The target was an antibiotic biosynthesis monooxygenase from Pseudomonadaceae.

Target sequence (possibly a single domain): MSPSAIAIVRVQAFPGQGSALGAHLNELLDQVRQQPGCQSGELRALAADRWQVQTRWASQADLEAHLSGSKAQQWLGRLGCGELAQGLEFESRSAD

Starting nanobody, numbered sequentially along the chain: AVQLQASGGGFVQPGGSLRLSCAASGFTIVFYIMGWFRQAPGKEREFVSYIGPGGGSTYYEDSVKGRFTISRDNSKNTVYLQMNSLRAEDTATYYCAASNRLRPRFLEEDINYWGQGTQVTVSS

Here is the predicted structure of the unmutated complex.
């Protein structure tokens, strides 16, 4: 049994497009919260053009299954390949 | 300690194939972009390919597109590069790399961990 996991993604919007990115990230979070093992998802503005998505998972295995899925991969492509954002950075840790 | 151990290099004739492996220890690759760079003697290291977390997003440098295939097996904490239709210009030391930053390009400045490399030599 894997311990609980927290995933943090920081996403850099194109200049002037912070609000549009936020709307896309809310849509993403609506989908993520429905994934098996997802316990919560939060969106927080770090700056006018920078966002943080934090999700909590019942286990690391649930997080890994989500990331391997086609929906997660489509979003990573859209956010990381210059379509919706300038880029993103991942972080994960075990929940306390 | 974090390590990326590349293996599977060797000598091969033009038109041949090799499969490189890069096994990670000390961290899980599931949260990382994994990729390959290569460096021929006397040249700058250049991007070859990368694969996103979870394995669905792949990208290739134009000269290898259609010939090389990158894949990952998160359960074995390992990334692979299948190299087909090899040419003399593919001769290089191949380095695997890991980054927690996904951008339109996989840049050396974003790499958290580098492997030591494995030699690929394509010779008539």
């Amino acid at each position: 049994m894997s311990p609980s996991a927290i995933a943090i993604v920081r996403v850099q919007a194109f200049p002037g497009q912070g609000s549009a990115l936020g709307a896309h990230l809310n849509e993403l979070l609506d989908q993520v919260r429905q994934q098996p093992g997802c316990q919560s998802g939060e969106l927080r503005a770090l700056a006018a053009d920078r966002w943080q998505v934090q999700t909590r998972w019942a286990s690391q295995a649930d997080l890994e299954a989500h990331l391997s899925g086609s929906k997660a991969q489509q979003w990573l492509g859209r956010l990381g390949c210059g379509e919706l954002a300038q880029g993103l950075e991942f972080e994960s840790r075990s929940a306390d | 300690a974090v390590q990326l151990q590349a293996s599977g290099g060797g000598f091969v004739q033009p038109g041949g194939s090799l499969r490189l492996s890069c096994a990670a220890s000390g961290f899980t690759i599931v949260f990382y972009i994994m990729g390959w760079f290569r460096q021929a003697p006397g040249k700058e290291r250049e991007f070859v390919s990368y694969i996103g977390p979870g394995g669905g997003s792949t990208y290739y440098e134009d000269s290898v597109k259609g010939r090389f295939t990158i894949s990952r097996d998160n359960s074995k904490n390992t990334v692979y590069l299948q190299m087909n239709s090899l040419r003399a210009e593919d001769t290089a030391t191949y380095y695997c790399a890991a980054s927690n930053r996904l951008r339109p390009r996989f840049l050396e400045e974003d790499i958290n961990y580098w492997g030591q490399g494995t030699q690929v030599t394509v010779s008539s």

All structures and binding outcomes described here were predicted by computation, not measured.

## Step 1: R101L

The binder's R101, in CDR3, lay against target E89 and formed a salt bridge with it. With R101L, the modelled interaction became much weaker, and no reliable pose emerged. Leucine probably suited the site poorly because it offered the glutamate no positive charge. The starting design remained the incumbent.

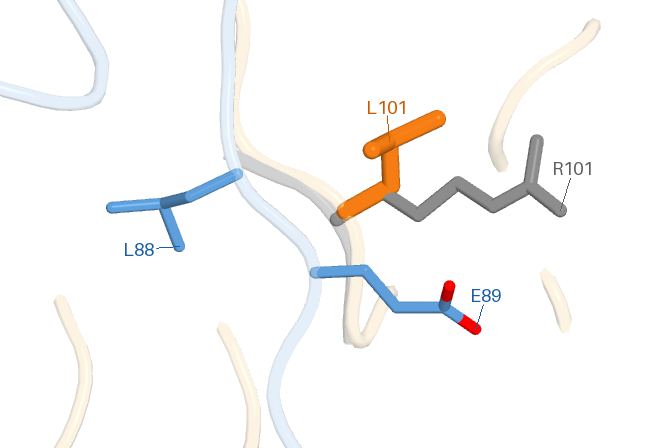
R101L is shown beside target L88 and E89, with the old side chain gray, the new one orange and target residues blue. Dashes in these pictures mark polar contacts in a single prediction; a bond that most other predictions lack is treated as absent in the text.

## Step 2: F31I and Y50D

F31I replaced a CDR1 ring nestled against target Q60, L63, L67 and S92, while Y50D changed a CDR2 residue with no stable target contact. The pair made a far poorer predicted binder, which could not be placed with confidence. Lost aromatic packing or the added charge could have been responsible.

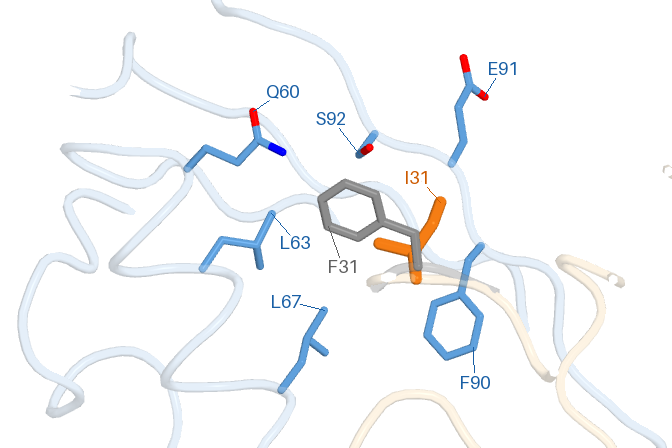
F31I is overlaid on the incumbent's pose, near target Q60, L63, L67 and S92.

## Step 3: G55D and N100D

In CDR2, G55 only grazed target Q73. In CDR3, N100 hydrogen-bonded to the backbone of target F90 through both its backbone and its side chain. Aspartate at both positions left predicted binding about the same, and the incumbent stayed.

The pose changed, however. D55 paired backbones with target Q73 and packed against Q73 and Q74, while D100 lost the F90 bonds and merely brushed G87 and L88. The new contacts may have offset the lost ones.

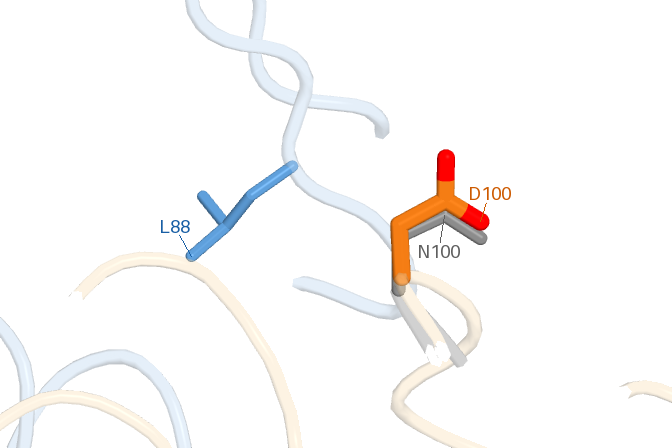
N100D is shown near target L88, with the old binder overlaid on the new pose.

## Step 4: L102S

L102, in CDR3, packed against target L76, G80 and L88 and shared a backbone hydrogen bond with L88. L102S was expected to hurt binding. Its pose was uncertain, but a small polar serine would probably cover this nonpolar patch poorly.

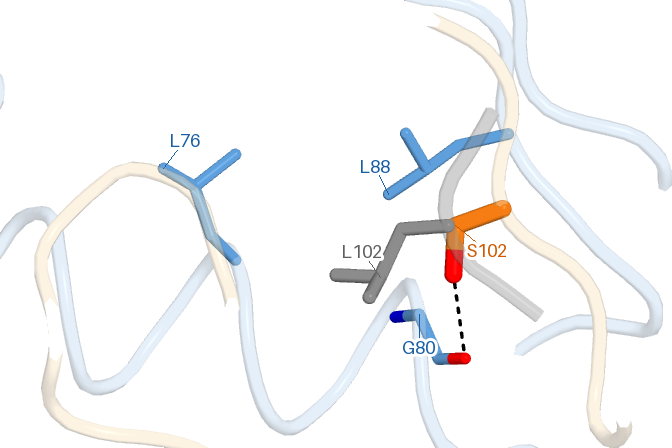
L102S is shown with target L76, G80 and L88.

## Step 5: G56R and R103K

The backbone of G56, in CDR2, hydrogen-bonded to target Q73, while R103, in CDR3, skimmed target G80 and Q86. With both substitutions the nanobody was less likely to bind, by the model, and had no dependable pose. R103K preserved charge, so crowding by the new arginine seemed the likelier cause, though neither was tested alone.

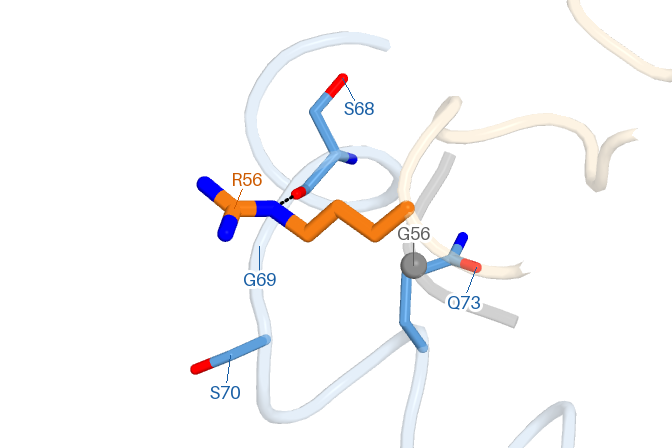
G56R is shown near target S68, G69, S70 and Q73.

## Step 6: N100V and R101N

These substitutions changed CDR3 neighbours: N100, bonded to the target's F90 backbone, and R101, paired with target E89. Together they were predicted to be very harmful. No clear pose resulted, but valine cannot form a side-chain hydrogen bond and asparagine cannot form a salt bridge, so either loss may have mattered.

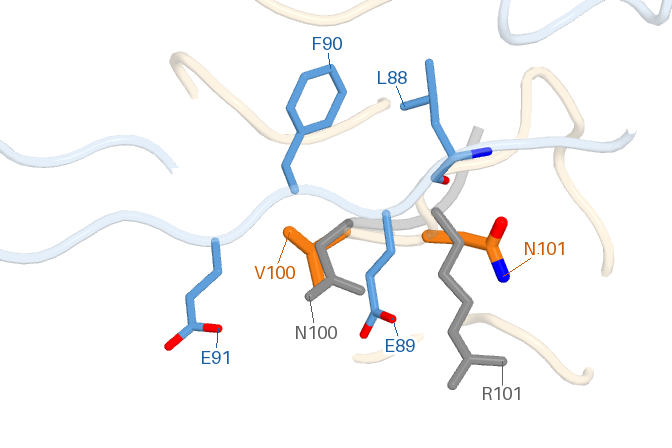
N100V and R101N are overlaid on the incumbent's pose, along target L88 to E91.

## Step 7: P53L and S57T

In CDR2, P53 rested on target L76 and F90 and hydrogen-bonded through its backbone to Q73. S57 lightly touched target Q73 and G77. The double substitution gave a better predicted binder, which became the incumbent.

L53 kept the Q73 bond and F90 packing but lost L76, and T57 only brushed Q73. A more flexible hydrophobic residue may have eased the loop's fit, but the contacts neither explained the gain nor assigned it to one substitution.

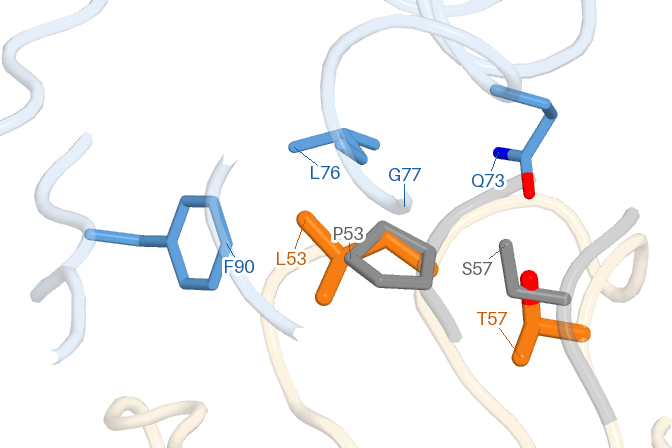
P53L and S57T are shown with target Q73, L76, G77 and F90.

## Step 8: G54Y

G54, in CDR2, made only glancing contact with target L67, S68 and Q73. G54Y weakened the modelled interaction greatly and left the pose unresolved. The site may have lacked room for a ring, or the loop may have needed glycine's backbone freedom.

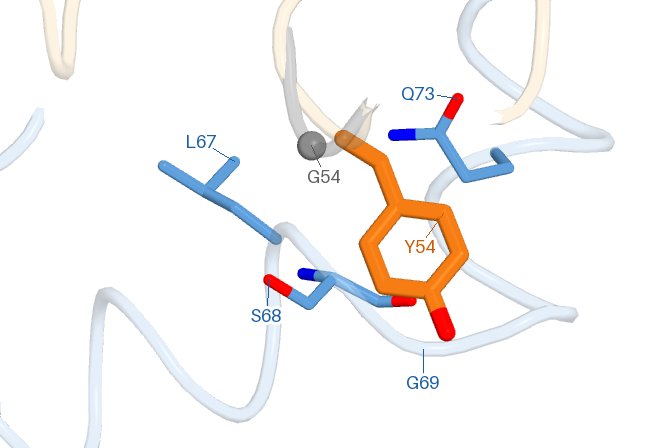
G54Y is overlaid on the incumbent's pose, near target L67, S68, G69 and Q73.

## Step 9: G56I and N100D

This step altered two hydrogen-bonding binder residues, G56 at target Q73 and N100 at target F90. By the model, the variant was far less likely to bind, and its placement was unclear. Isoleucine may have strained CDR2. N100D had been tolerated only alongside G55D in another pose, so it too remained suspect.

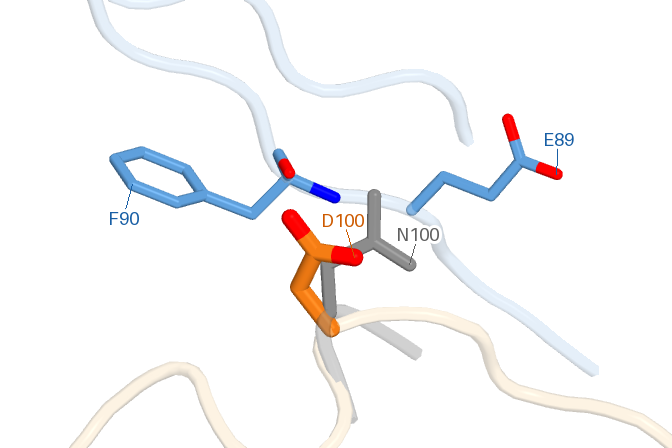
N100D is shown beside target E89 and F90.

## Step 10: R103D

R103D reversed the charge of a CDR3 residue that scarcely reached target G80, Q86 and G87. It was expected to hurt badly, and it yielded no trustworthy pose. Such faint contacts did not explain so large an effect; altered loop shape or electrostatics were possible causes.

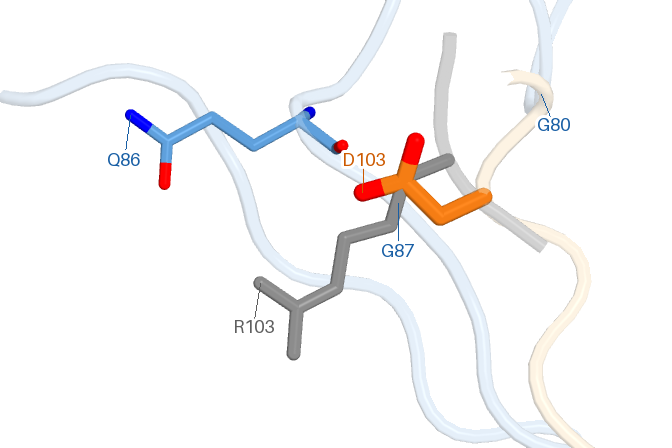
R103D is overlaid on the incumbent's pose, near target G80, Q86 and G87.

## Step 11: V30K and L102V

V30, in CDR1, leaned on target E64. The binder's L102 touched target G80 and L88 and bonded to the L88 backbone. The substitutions produced a much poorer predicted binder with no settled pose. Valine may have been too short for its patch, and lysine near E64 was no guarantee of a useful salt bridge.

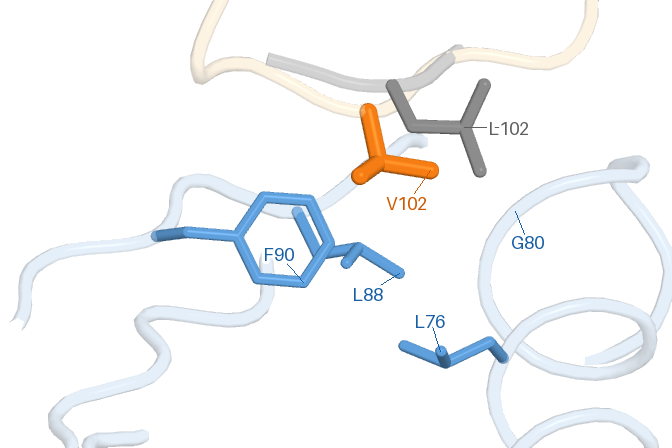
L102V is overlaid on the incumbent's pose, among target L76, G80, L88 and F90.

## Step 12: F31N and N100D

The binder's F31 covered target Q60, L63, L67 and S92, and N100 held the target's F90 backbone. Changing both was predicted to be strongly harmful. New contacts could not be assigned reliably. Asparagine was probably a poor partner for the leucines, and aspartate may have disrupted bonding to F90.

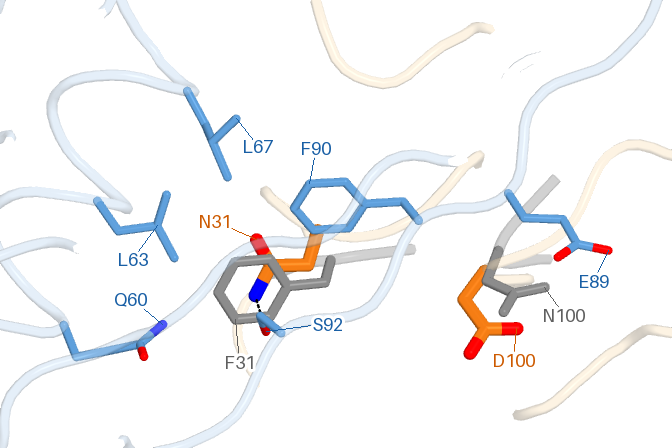
F31N and N100D are shown with target Q60, L63, L67, E89, F90 and S92.

## Step 13: N100Y

N100Y replaced only the CDR3 asparagine that bonded to the target's F90 backbone. The modelled interaction grew far weaker, with no convincing pose. This isolated change suggested that a bulky ring could not stand in for a compact amide against the target strand.

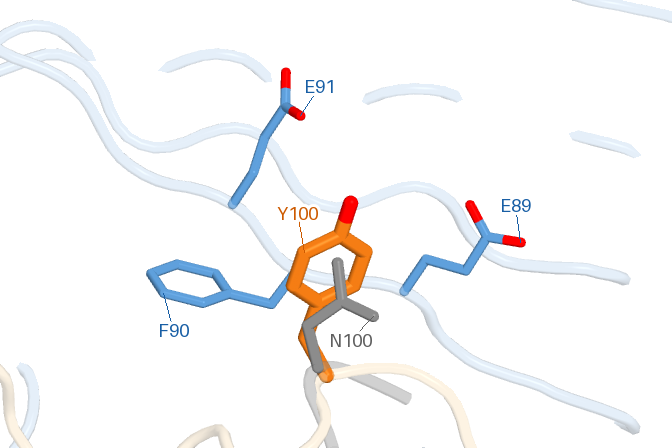
N100Y is shown beside target E89, F90 and E91.

## Step 14: R101K and I111V

In the incumbent's CDR3, R101 packed against target E89, and I111 made no lasting target contact. R101K with I111V was predicted to be helpful, and both were carried forward.

K101 still lay against E89, and V111 still had no steady partner. Lysine retained a positive charge near the glutamate, which may explain why it was tolerated. The contacts did not reveal where the gain arose.

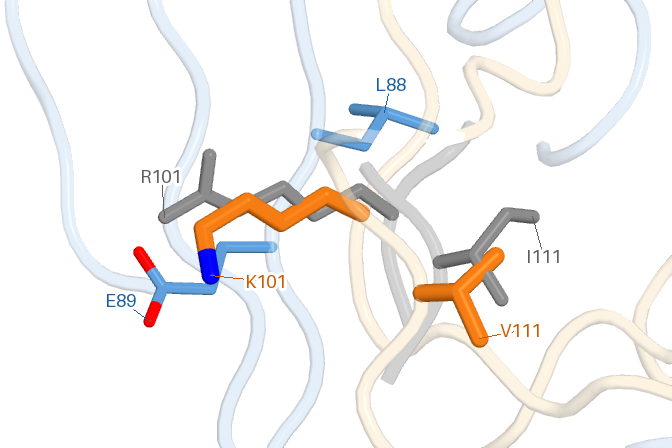
R101K and I111V are shown with target L88 and E89.

## Step 15: F31L and G55Y

The binder's F31 now touched target A7, L63, L67, F90 and S92, while G55 grazed target Q73. The variant was about as likely to bind, by the model, and was not kept.

L31 retained only A7 and S92, Y55 brushed target S68, and the binder's L102 gained packing on F90. That gain may have compensated, and the ring at position 31 appeared dispensable in this combination.

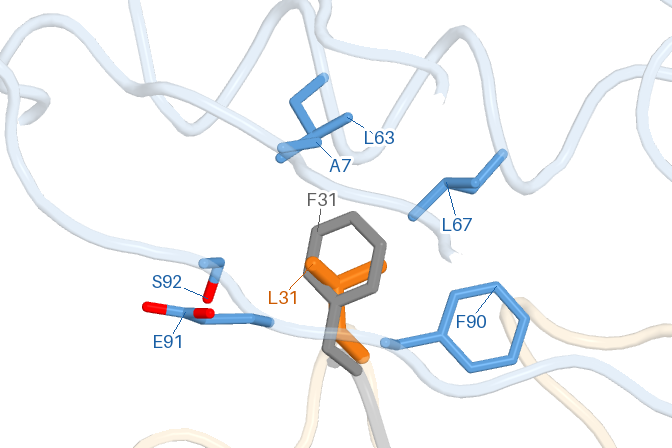
F31L is shown among target A7, L63, L67, F90 and S92.

## Step 16: L102Y and P104S

In CDR3, L102 met target G80 and paired backbones with L88, while P104 sat on target C81. These substitutions made a poorer predicted binder.

Y102 kept the backbone bond and packed against L76, G80 and L88. S104 kept C81 and added a backbone bond with G80. The richer contacts did not account for the decline; tyrosine's bulk or the loss of proline's rigidity might have.

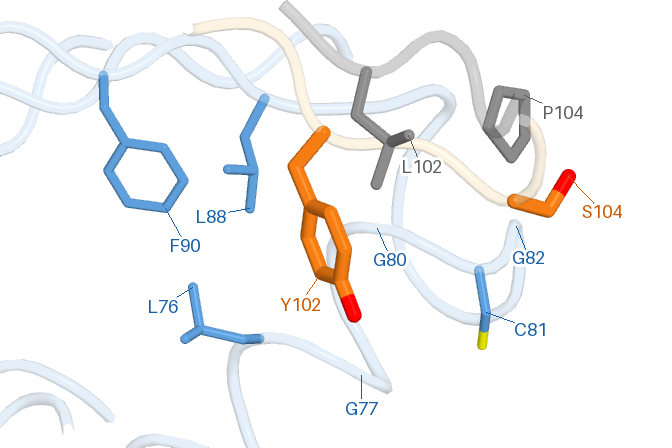
L102Y and P104S are shown with target L76, G80, C81 and L88.

## Step 17: N100S and P104R

The binder's N100 bonded to the target's F90 backbone, and P104 lay on target C81. Serine and arginine in their places were expected to hurt.

S100 kept only the backbone-to-backbone bond, R104 packed on target G82 instead of C81, and the binder's T57 gained a backbone bond to Q73. Losing the side-chain bond, the proline packing or both probably outweighed that addition.

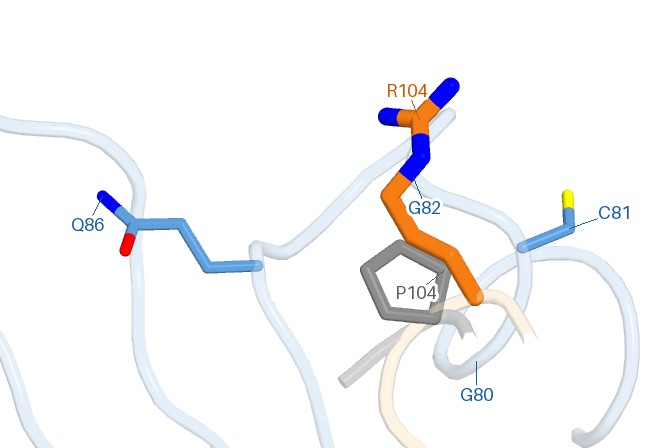
P104R is shown near target G80, C81, G82 and Q86.

## Step 18: V30G and G56H

V30G removed a CDR1 side chain resting on target E64, and G56H added one where the CDR2 backbone bonded to target Q73. The model found binding far less likely and offered no firm pose. Every replacement of G56 had fared poorly, suggesting a preference for glycine, but each had come with another substitution.

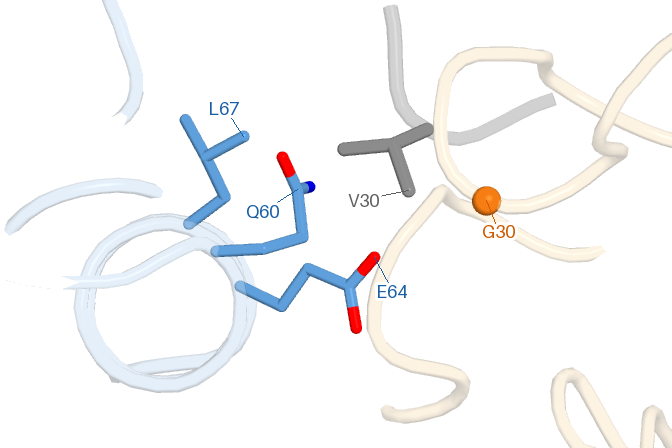
V30G is shown beside target Q60, E64 and L67.

## Step 19: I33T

I33, in CDR1, packed against target F90. With I33T the modelled interaction became much stronger, and the variant became the incumbent.

T33 made no persistent target contact. In CDR2, the backbone of G54 now hydrogen-bonded to target Q73, replacing the bonds from L53 and G56. The smaller, more polar threonine may have helped indirectly, by letting the neighbouring loops settle differently.

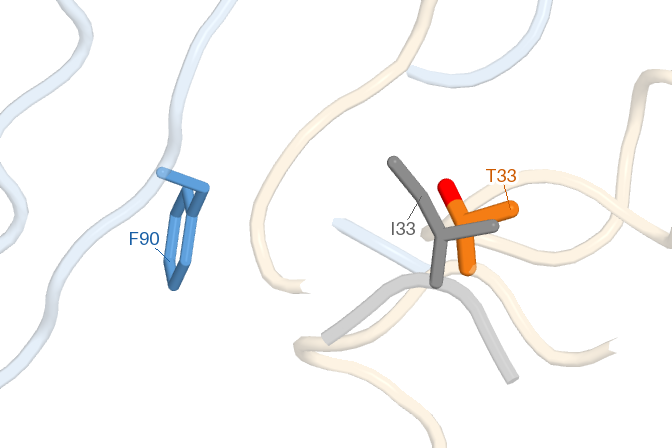
I33T is shown beside target F90.

## The final design

The best design carried I33T, P53L, S57T, R101K and I111V. It was a far better predicted binder than the starting nanobody, with a confidently modelled interface.

Final sequence: AVQLQASGGGFVQPGGSLRLSCAASGFTIVFYTMGWFRQAPGKEREFVSYIGLGGGTTYYEDSVKGRFTISRDNSKNTVYLQMNSLRAEDTATYYCAASNKLRPRFLEEDVNYWGQGTQVTVSS

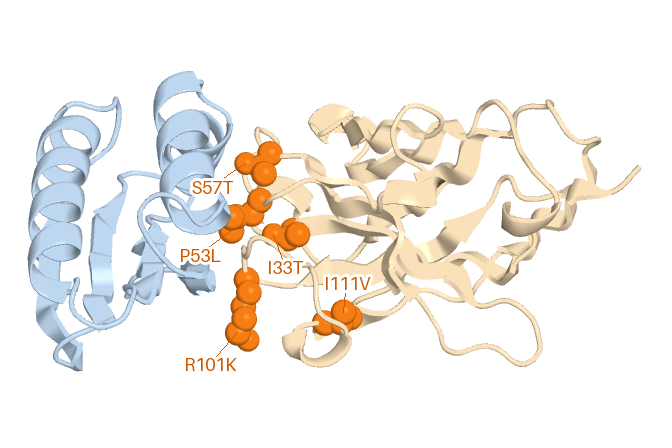
The final complex is shown with the target pale blue, the binder pale orange and side chains changed from the start as orange spheres.

## What the predictions favored

The predictions favored a CDR3 running along the target strand from L88 to F90, held by backbone bonds from N100 and L102. Asparagine suited position 100, where its side chain also bonded to F90. Position 101 did best with a positive residue beside E89, 102 with leucine against L76, G80 and L88, and 104 with proline on C81.

In CDR1, the model favored V30 on target L67 and a large hydrophobic residue at 31 against L63, L67 and F90. Phenylalanine was retained there, though leucine was tolerated in one pairing. Threonine was much preferred to isoleucine at 33. In CDR2, hydrophobic L53 covered target L76 and F90, while the G54 backbone engaged Q73.

The clearest things to avoid, from single substitutions in the binder, were tyrosine at 54 or 100, leucine at 101, serine at 102 and aspartate at 103. Replacing V30, G56 or P104 also looked unfavorable, though that evidence came only from pairs.